Side-chain changes in a minibinder against human spermatogenesis-associated protein 4

The target was the calponin-homology domain of human spermatogenesis-associated protein 4, and its site was a surface of helices and adjoining loops. The binder was an 84-residue protein with three helices.

Target sequence: SRLSRSVLRWLQGLDLSFFPRNINRDFSNGFLIAEIFCIYYPWELELSSFENGTSLKVKLDNWAQLEKFLARKKFKLPKELIHGTIHCKAGVPEILIEEVYTLLTHR

Starting binder: LPTIEELEALIEGGAQDPEEGGSAPGRVARRVQRRRLRRLLRAARRRARREHGGHNPAADEAEEAADRQEAMEDRLELVLAELQ

In silico complex, binder last:
């Protein structure tokens, strides 16, 4: 239901363009997730192709780009987590962020 | 967080890619991203110095302040590029 202290410290150390104040709202469009992956894979994902907007079209476009990247890297991120994050389902973005943390810090 | 070695490798790998391709916003984004990687590397080195001795607090504070200013300027540059 909320992010672990380890994940919060991790997010704070990544020098993100903004720090999320509302997890459900701020991660919904995929922009911060794209930014996180751009830090670890800065030449394999171009942040300028992502938009930090709120419309469903923007969210779907951002996540489609992310899904192509995830498939290319053979990273497994369940589509149910992506869908729930897009639609701001309570508790779902936290689970998605924990999975991304595990992917990037555990290899 | 990426390690010092990982950040060094990412920065070196990017030096082999020309910045000439892509749109102007894409070129700005890549330049800003390289600066972010360098800030992350400086922060990682500061943390290592604090943990293993040899850190100079005044120099570290000055570097941190410069990094914060650079990050603010990067965010503004990105916003201005998107308005173009």
């Amino acid at each position: 239901s909320r992010l672990s202290r380890s994940v919060l410290r991790w997010l704070q150390g990544l020098d993100l363009s903004f720090f999320p104040r509302n997890i459900n709202r701020d991660f919904s469009n995929g922009f911060l997730i794209a930014e996180i992956f751009c830090i670890y894979y800065p030449w394999e994902l171009e942040l300028s192709s992502f938009e930090n907007g709120t419309s469903l079209k923007v969210k779907l476009d951002n996540w489609a780009q992310l899904e192509k990247f995830l498939a290319r890297k053979k990273f497994k991120l369940p589509k149910e987590l992506i869908h729930g994050t897009i639609h701001c389902k309570a508790g779902v973005p936290e689970i998605l962020i924990e999975e991304v943390y595990t992917l990037l810090t555990h290899r | 967080l990426p390690t010092i070695e990982e950040l060094e490798a990412l920065i070196e790998g990017g030096a082999q890619d020309p910045e000439e391709g892509g749109s102007a916003p894409g070129r700005v984004a890549r330049r800003v991203q390289r600066r972010r990687l360098r800030r992350l590397l400086r922060a990682a080195r500061r943390r290592a110095r604090r943990e293993h001795g040899g850190h100079n607090p005044a120099a570290d504070e000055a570097e941190e302040a410069a990094d914060r200013q650079e990050a603010m300027e990067d965010r503004l540059e990105l916003v201005l590029a998107e308005l173009q």

The site included the target's helical residues Trp10, Gly13, Leu14, Glu35, Cys38, Ile39, Tyr40 and Ser48. One loop contributed Asp15 to Ser17, and another Pro42, Trp43 and Glu46. All structures and outcomes described here were computational predictions, not experimental results. Each variant was made from, and compared with, the best design so far, called the current lead.

Variant 1. Predicted binding with Arg30 to Lys, Arg34 to Ala and Leu40 to Phe worsened greatly. In the binder's second helix, Arg30 had formed a salt bridge with target Glu46, Arg34 had rested on target Trp43, and Leu40 had fitted against target Leu14 and Asp15. The variant could not be placed reliably on the target. Lost packing at 34 or crowding at 40 may have contributed, but the three changes could not be judged separately.

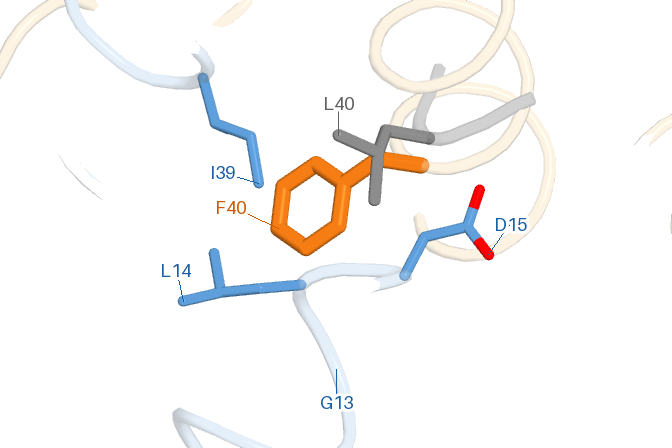
Leu40 to Phe, overlaid on the earlier pose near target Leu14, Asp15 and Ile39, with the old side chain gray, the new one orange and target residues blue. The close-ups each come from a single predicted structure, whose polar contacts are dashed; a bond that most other predictions lack is treated as absent in the text.

Variant 2. Under Leu10 to Lys, Arg36 to Lys and Leu40 to Val, the computed affinity moved sharply downward. Binder Leu10, in the first helix, had touched target Pro42 and made a backbone hydrogen bond to Trp43. Binder Arg36, in the second, had paired with target Glu35, hydrogen-bonded to the Asp15 backbone and lain against Ile39. No dependable complex emerged. Lysine probably could not reproduce arginine's spread of hydrogen bonds, although both leucines were lost as well.

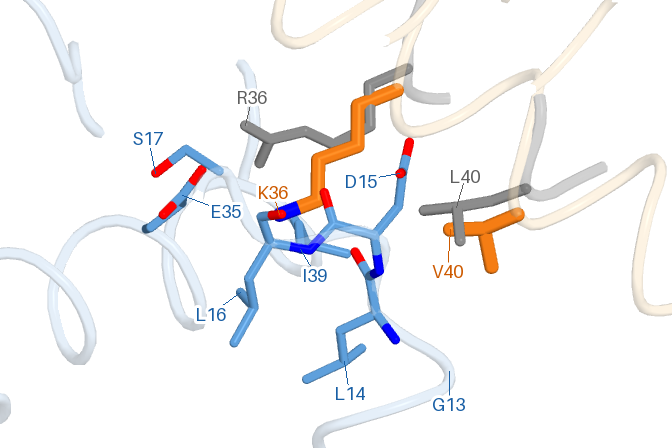
Arg36 to Lys and Leu40 to Val, overlaid on the earlier pose near target Leu14, Asp15, Glu35 and Ile39.

Variant 3. In this binder, Leu40 to Pro reduced predicted binding. Leucine had covered target Leu14 and Asp15, whereas the variant's position was uncertain. Proline has little reach and lacks the amide hydrogen that a helix uses, so it plausibly disturbed both packing and backbone. The starting design remained the current lead.

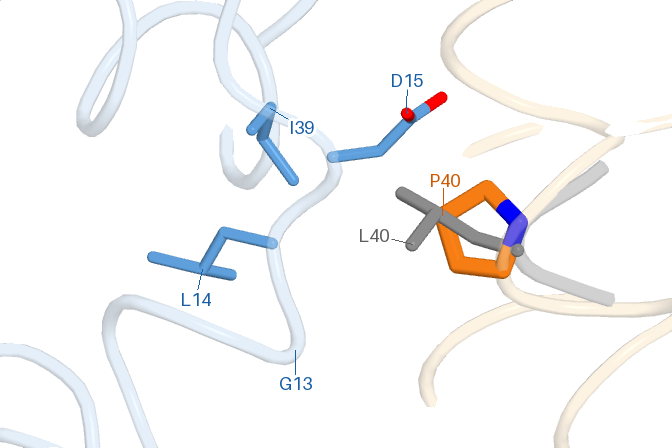
Leu40 to Pro, overlaid on the earlier pose near target Leu14 and Asp15.

Variant 4. The Arg75 to Tyr mutant showed enhanced binding in the prediction and became the current lead. From the binder's third helix, both side chains lay against target Ser17, while elsewhere binder Arg36 lost its packing against target Glu35. An aromatic ring may have settled well on the loop, but the contacts did not explain the gain.

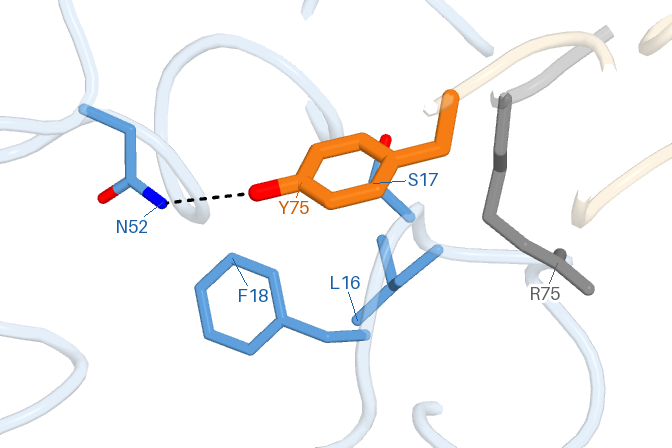
Arg75 to Tyr beside target Leu16, Ser17 and Phe18.

Variant 5. Modelled binding by the Arg39 to Lys variant trailed far behind that of the current lead. Arg39, on the binder's second helix, had formed a salt bridge with target Asp15, and with lysine no trustworthy arrangement was found. Because the charge was unchanged, arginine's longer reach or forked guanidinium group was probably what mattered.

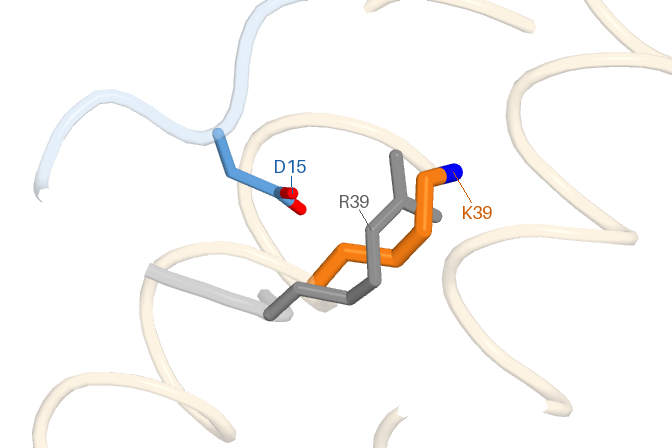
Arg39 to Lys beside target Asp15.

Variant 6. Predicted binding with Tyr75 to Phe worsened. Both rings rested on target Ser17, and they differed only by a hydroxyl. This suggested that a polar tip suited the position, although no hydrogen bond from the tyrosine appeared to confirm it. Tyr75 was retained.

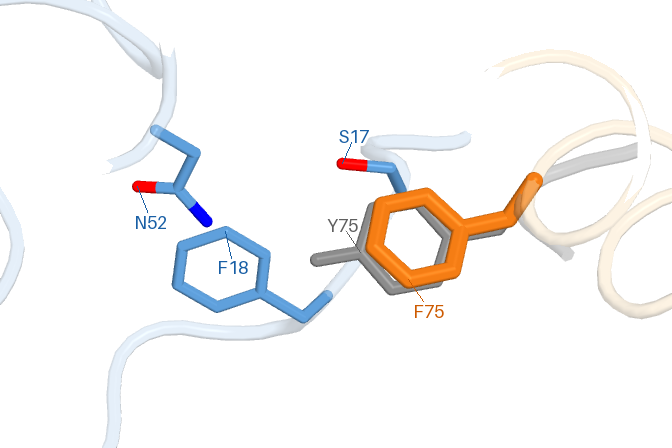
Tyr75 to Phe beside target Ser17, Phe18 and Asn52.

Variant 7. Under Pro25 to Leu, Gly26 to Leu and Gln33 to Trp, the expected affinity fell steeply. On the binder's second helix, Pro25 had only grazed target Ser48, and Gly26 had grazed target Glu46 and Ser48. Binder Gln33 had sat against target Cys38 and hydrogen-bonded to its backbone. The variant had no well-defined placement, perhaps because tryptophan was too bulky there, though either leucine could also have interfered.

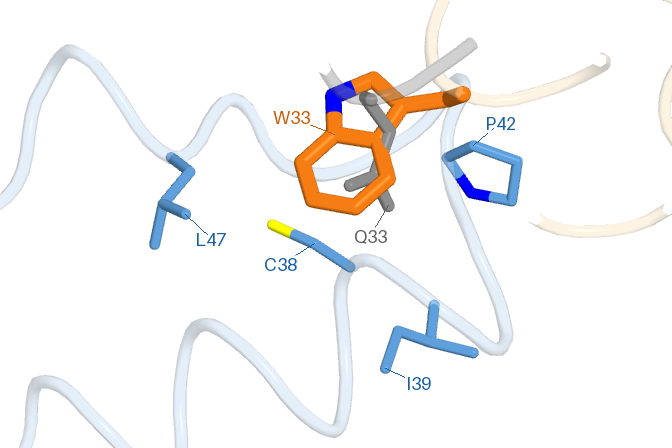
Gln33 to Trp near target Cys38, Ile39 and Pro42.

Variant 8. In this binder, Pro2 to Ala greatly reduced computed binding. The proline, in the binder's opening loop, had leaned on target Tyr40, and without it the complex became uncertain. Proline packs well against aromatic rings and stiffens a chain end, and alanine probably did neither job as well.

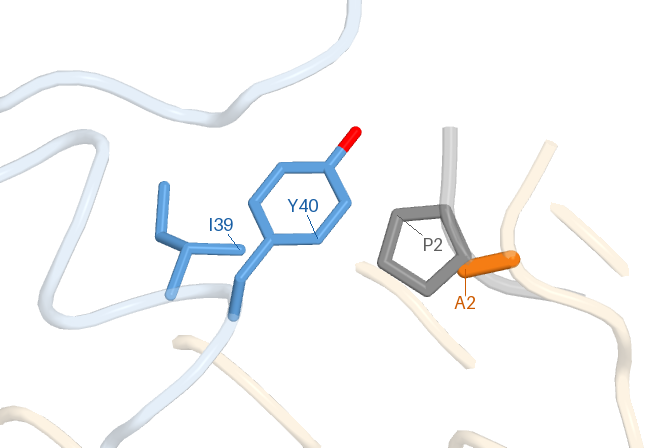
Pro2 to Ala, overlaid on the earlier pose near target Ile39 and Tyr40.

Variant 9. For the Arg30 to Phe mutant, predicted binding was much diminished. Arginine had paired with target Glu46, and the variant gave no reliable geometry. A rigid, nonpolar ring was probably a poor neighbor for that carboxylate.

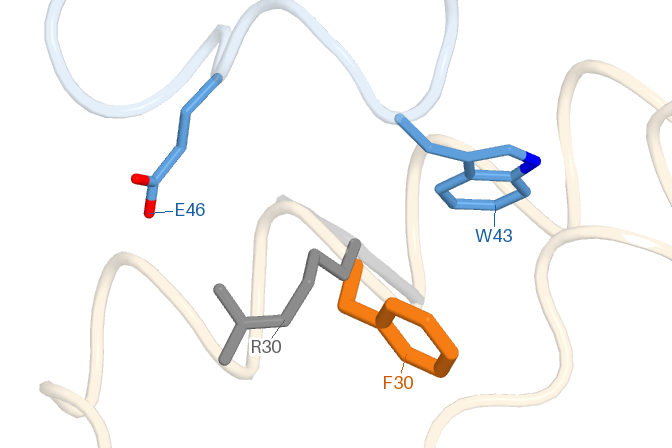
Arg30 to Phe near target Trp43 and Glu46.

Variant 10. Modelled binding by the Gly13 to Arg variant surpassed that of the current lead. This glycine in the binder's first helix had scarcely reached target Trp43, whereas arginine lay against it. A long side chain with a flat, cationic end suits an indole ring, which may explain the gain. Arg13 was carried forward with Tyr75.

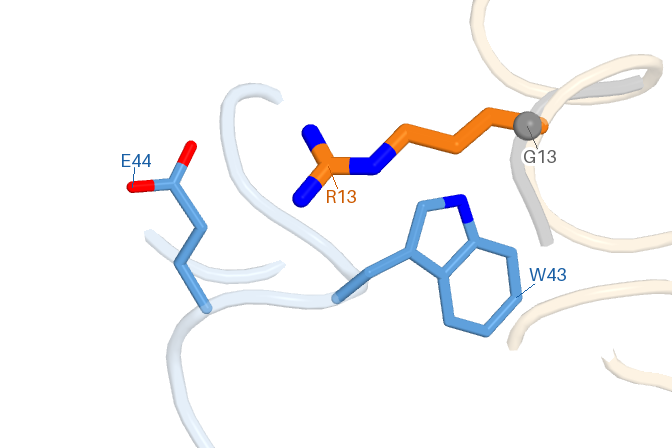
Binder Gly13 to Arg near target Trp43 and Glu44.

Variant 11. Predicted binding with Asp17 to Leu held about level. The aspartate, in a binder loop, had made no lasting contact. Leucine reached target Trp43, and binder Arg36 regained its packing against target Glu35. These added contacts brought no clear benefit, and the current lead was unchanged.

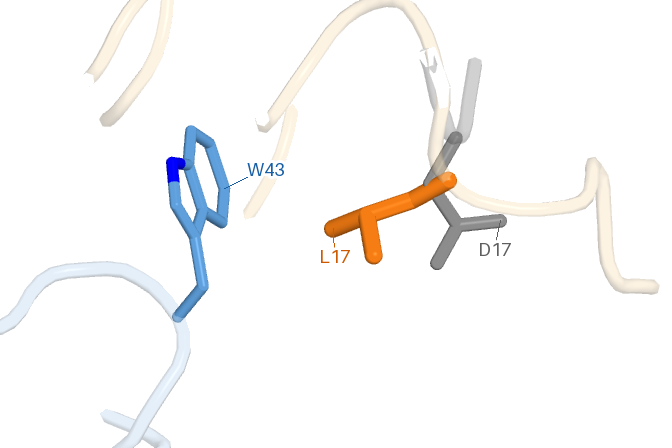
Asp17 to Leu beside target Trp43.

Variant 12. Under Pro25 to Asn, Leu40 to Val and Tyr75 to Lys, the computed affinity moved far downward. Binder Asn25 lost proline's faint contact with target Ser48, and binder Val40 touched target Leu14 and Ile39 instead of Leu14 and Asp15. Binder Tyr75 had by now covered target Ser17 and Phe18; lysine kept Ser17 and hydrogen-bonded to its backbone, but gave up Phe18. Binder Pro2, Gln33 and Arg36 gained contacts, yet Ala29 left target Ser48 and Arg36 lost its salt bridge to target Glu35. That broken bridge may have outweighed the gains, though no single change could be blamed.

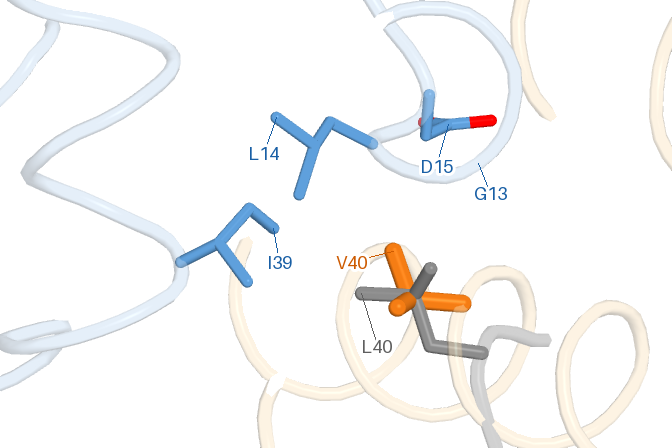
Leu40 to Val near target Leu14, Asp15 and Ile39.

Variant 13. In this binder, Ala29 to Gln, Gln33 to Val and Arg36 to Ser severely reduced predicted binding. Along the second helix, Ala29 had touched target Ser48, Gln33 had engaged target Cys38 and Trp43, and Arg36 had linked target Asp15, Ser17, Glu35 and Ile39. No credible complex remained. Valine's side chain cannot hydrogen-bond and serine is short and uncharged, so much of this polar network was probably lost.

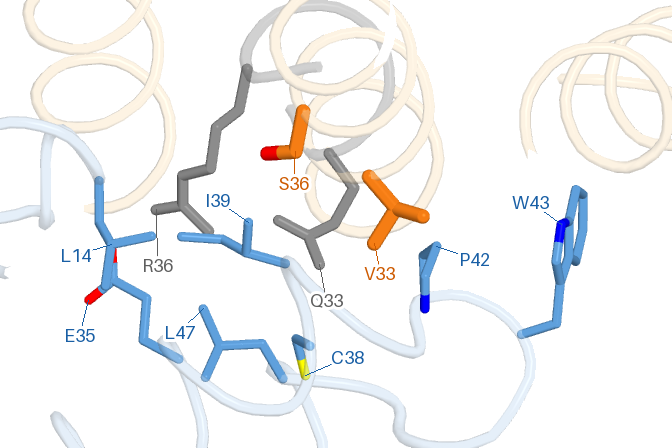
Arg36 to Ser and Gln33 to Val near target Glu35, Cys38, Ile39 and Trp43.

Variant 14. The mutant combining Leu1 to Pro, Asp17 to Leu and Tyr75 to Arg showed enhanced modelled binding, and all three changes were kept. At the binder's tip, Pro1 retained target Trp10 and Gly13 but released Leu14. Binder Leu17 again reached target Trp43. The restored Arg75 stayed against target Ser17 and exchanged Phe18 packing for hydrogen bonds to the target backbone at Leu16 and Ser17. Binder Pro2, Gln33 and Arg36 gained packing, while Ala29 left target Ser48 and Arg36 lost its bond to the target Asp15 backbone. Since Leu17 alone had been neutral and Arg75 had earlier been inferior to tyrosine, the gain plausibly came from Pro1 or from the combination.

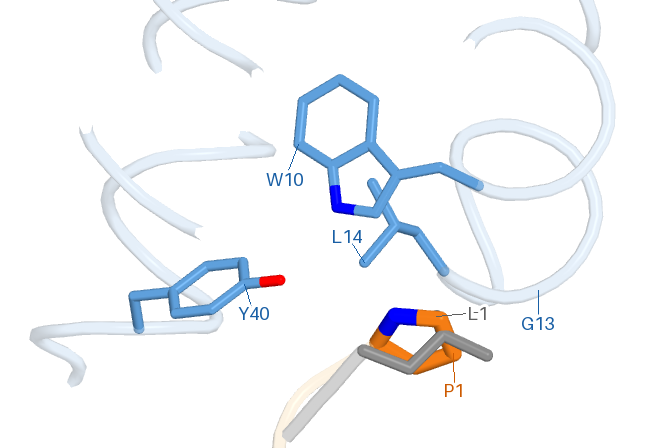
Leu1 to Pro near target Trp10, Gly13 and Leu14.

Variant 15. Predicted binding by the variant with Gly26 to Ser, Arg30 to Lys and Leu37 to Ala surpassed that of the current lead, which it replaced. Binder Ser26 hydrogen-bonded to target Glu46, which glycine had only brushed. Binder Arg30 had already lost its bridge to that glutamate, so lysine, which just grazed target Trp43, probably cost little. Binder Ala37 gave up leucine's contacts with target Pro42 and Trp43, and binder Arg36 recovered its bond to the target Asp15 backbone. The added hydrogen bonds or reduced crowding may have helped, but their shares were not separated.

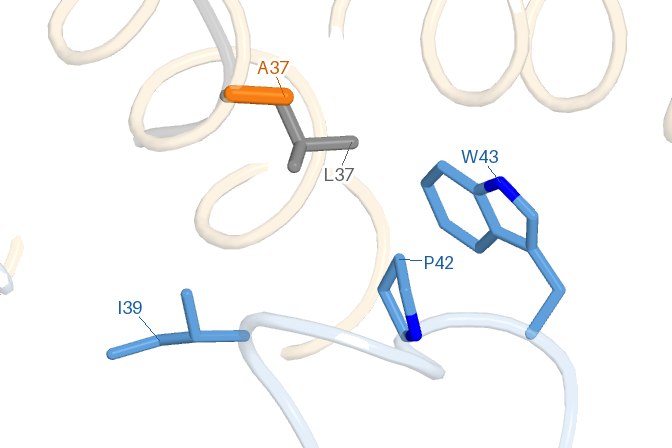
Leu37 to Ala near target Ile39, Pro42 and Trp43.

Variant 16. Computed binding with Pro2 to Val, Arg36 to Asn and Leu40 to Lys worsened drastically. Binder Pro2 had rested on target Ile39 and Tyr40, Arg36 had joined target Asp15 and Glu35, and Leu40 had covered target Leu14 and Asp15. The variant could not be positioned with confidence. Removing a charge from the acidic patch while adding one beside a hydrophobic residue was probably a double mismatch.

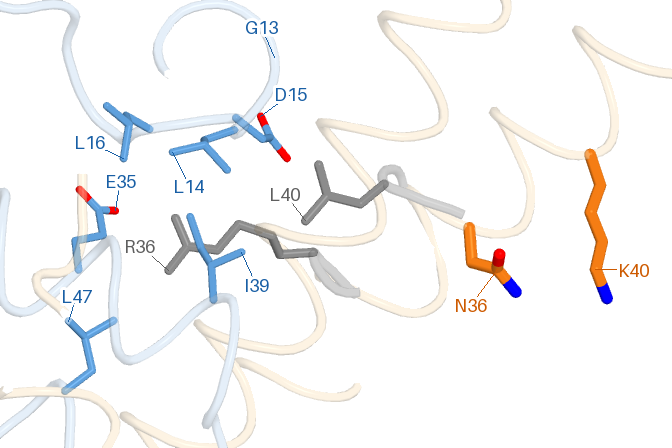
Arg36 to Asn and Leu40 to Lys, overlaid on the earlier pose near target Leu14, Asp15 and Glu35.

Variant 17. Under Pro2 to Ile, Arg36 to Ile and Arg39 to His, the predicted affinity dropped sharply. The changes removed the proline from target Ile39 and Tyr40 and the arginines that bridged target Glu35 and Asp15, and no convincing complex was obtained. Isoleucine is nonpolar and histidine shorter and mostly neutral, so neither was likely to preserve a salt bridge.

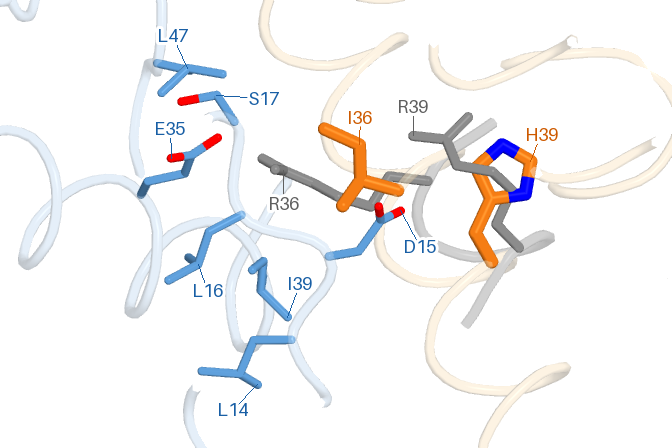
Arg36 to Ile and Arg39 to His near target Asp15, Glu35 and Ile39.

The best design overall was variant 15, whose predicted binding was far better than that of the start and whose interface was modelled with confidence. It carried Leu1 to Pro, Gly13 to Arg, Asp17 to Leu, Gly26 to Ser, Arg30 to Lys and Leu37 to Ala, with position 75 back at arginine.

Final binder: PPTIEELEALIERGAQLPEEGGSAPSRVAKRVQRRRARRLLRAARRRARREHGGHNPAADEAEEAADRQEAMEDRLELVLAELQ

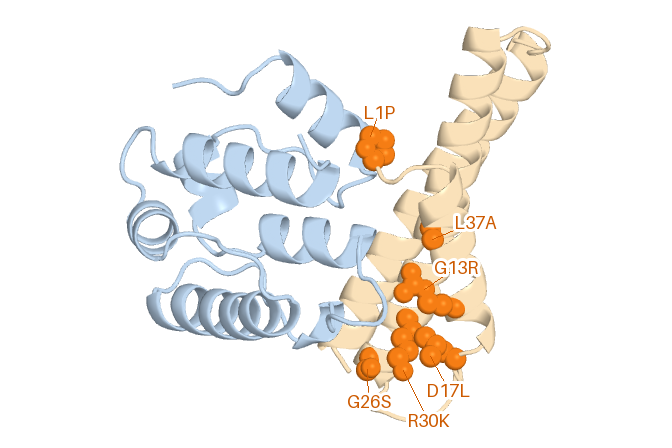
The final complex, with the target pale blue, the binder pale orange and side chains that differ from the start as orange spheres.

The predictions favored a second helix presenting Arg36 and Arg39 to the target's acidic Glu35 and Asp15, with binder Leu40 against target Leu14 and binder Pro2 against target Ile39 and Tyr40. Single changes supported Pro2, Arg39 and Leu40, whereas the case for Arg36 rested on its contacts and on combined changes. Around target Pro42 and Trp43, the favored design placed hydrophobic or long side chains: Leu10, Leu17, Gln33 and Arg34. Binder Arg13 helped when introduced, although it was not among the final contacts. At the edges, the design set Pro1 on target Trp10, a small hydrogen-bond donor at 26 near target Glu46, and a polar-tipped side chain at 75 near target Ser17. The predictions disfavored alanine at 2, lysine at 39, proline at 40, phenylalanine at 30 or 75, and every combination that replaced binder Gln33, Arg36 or Leu40.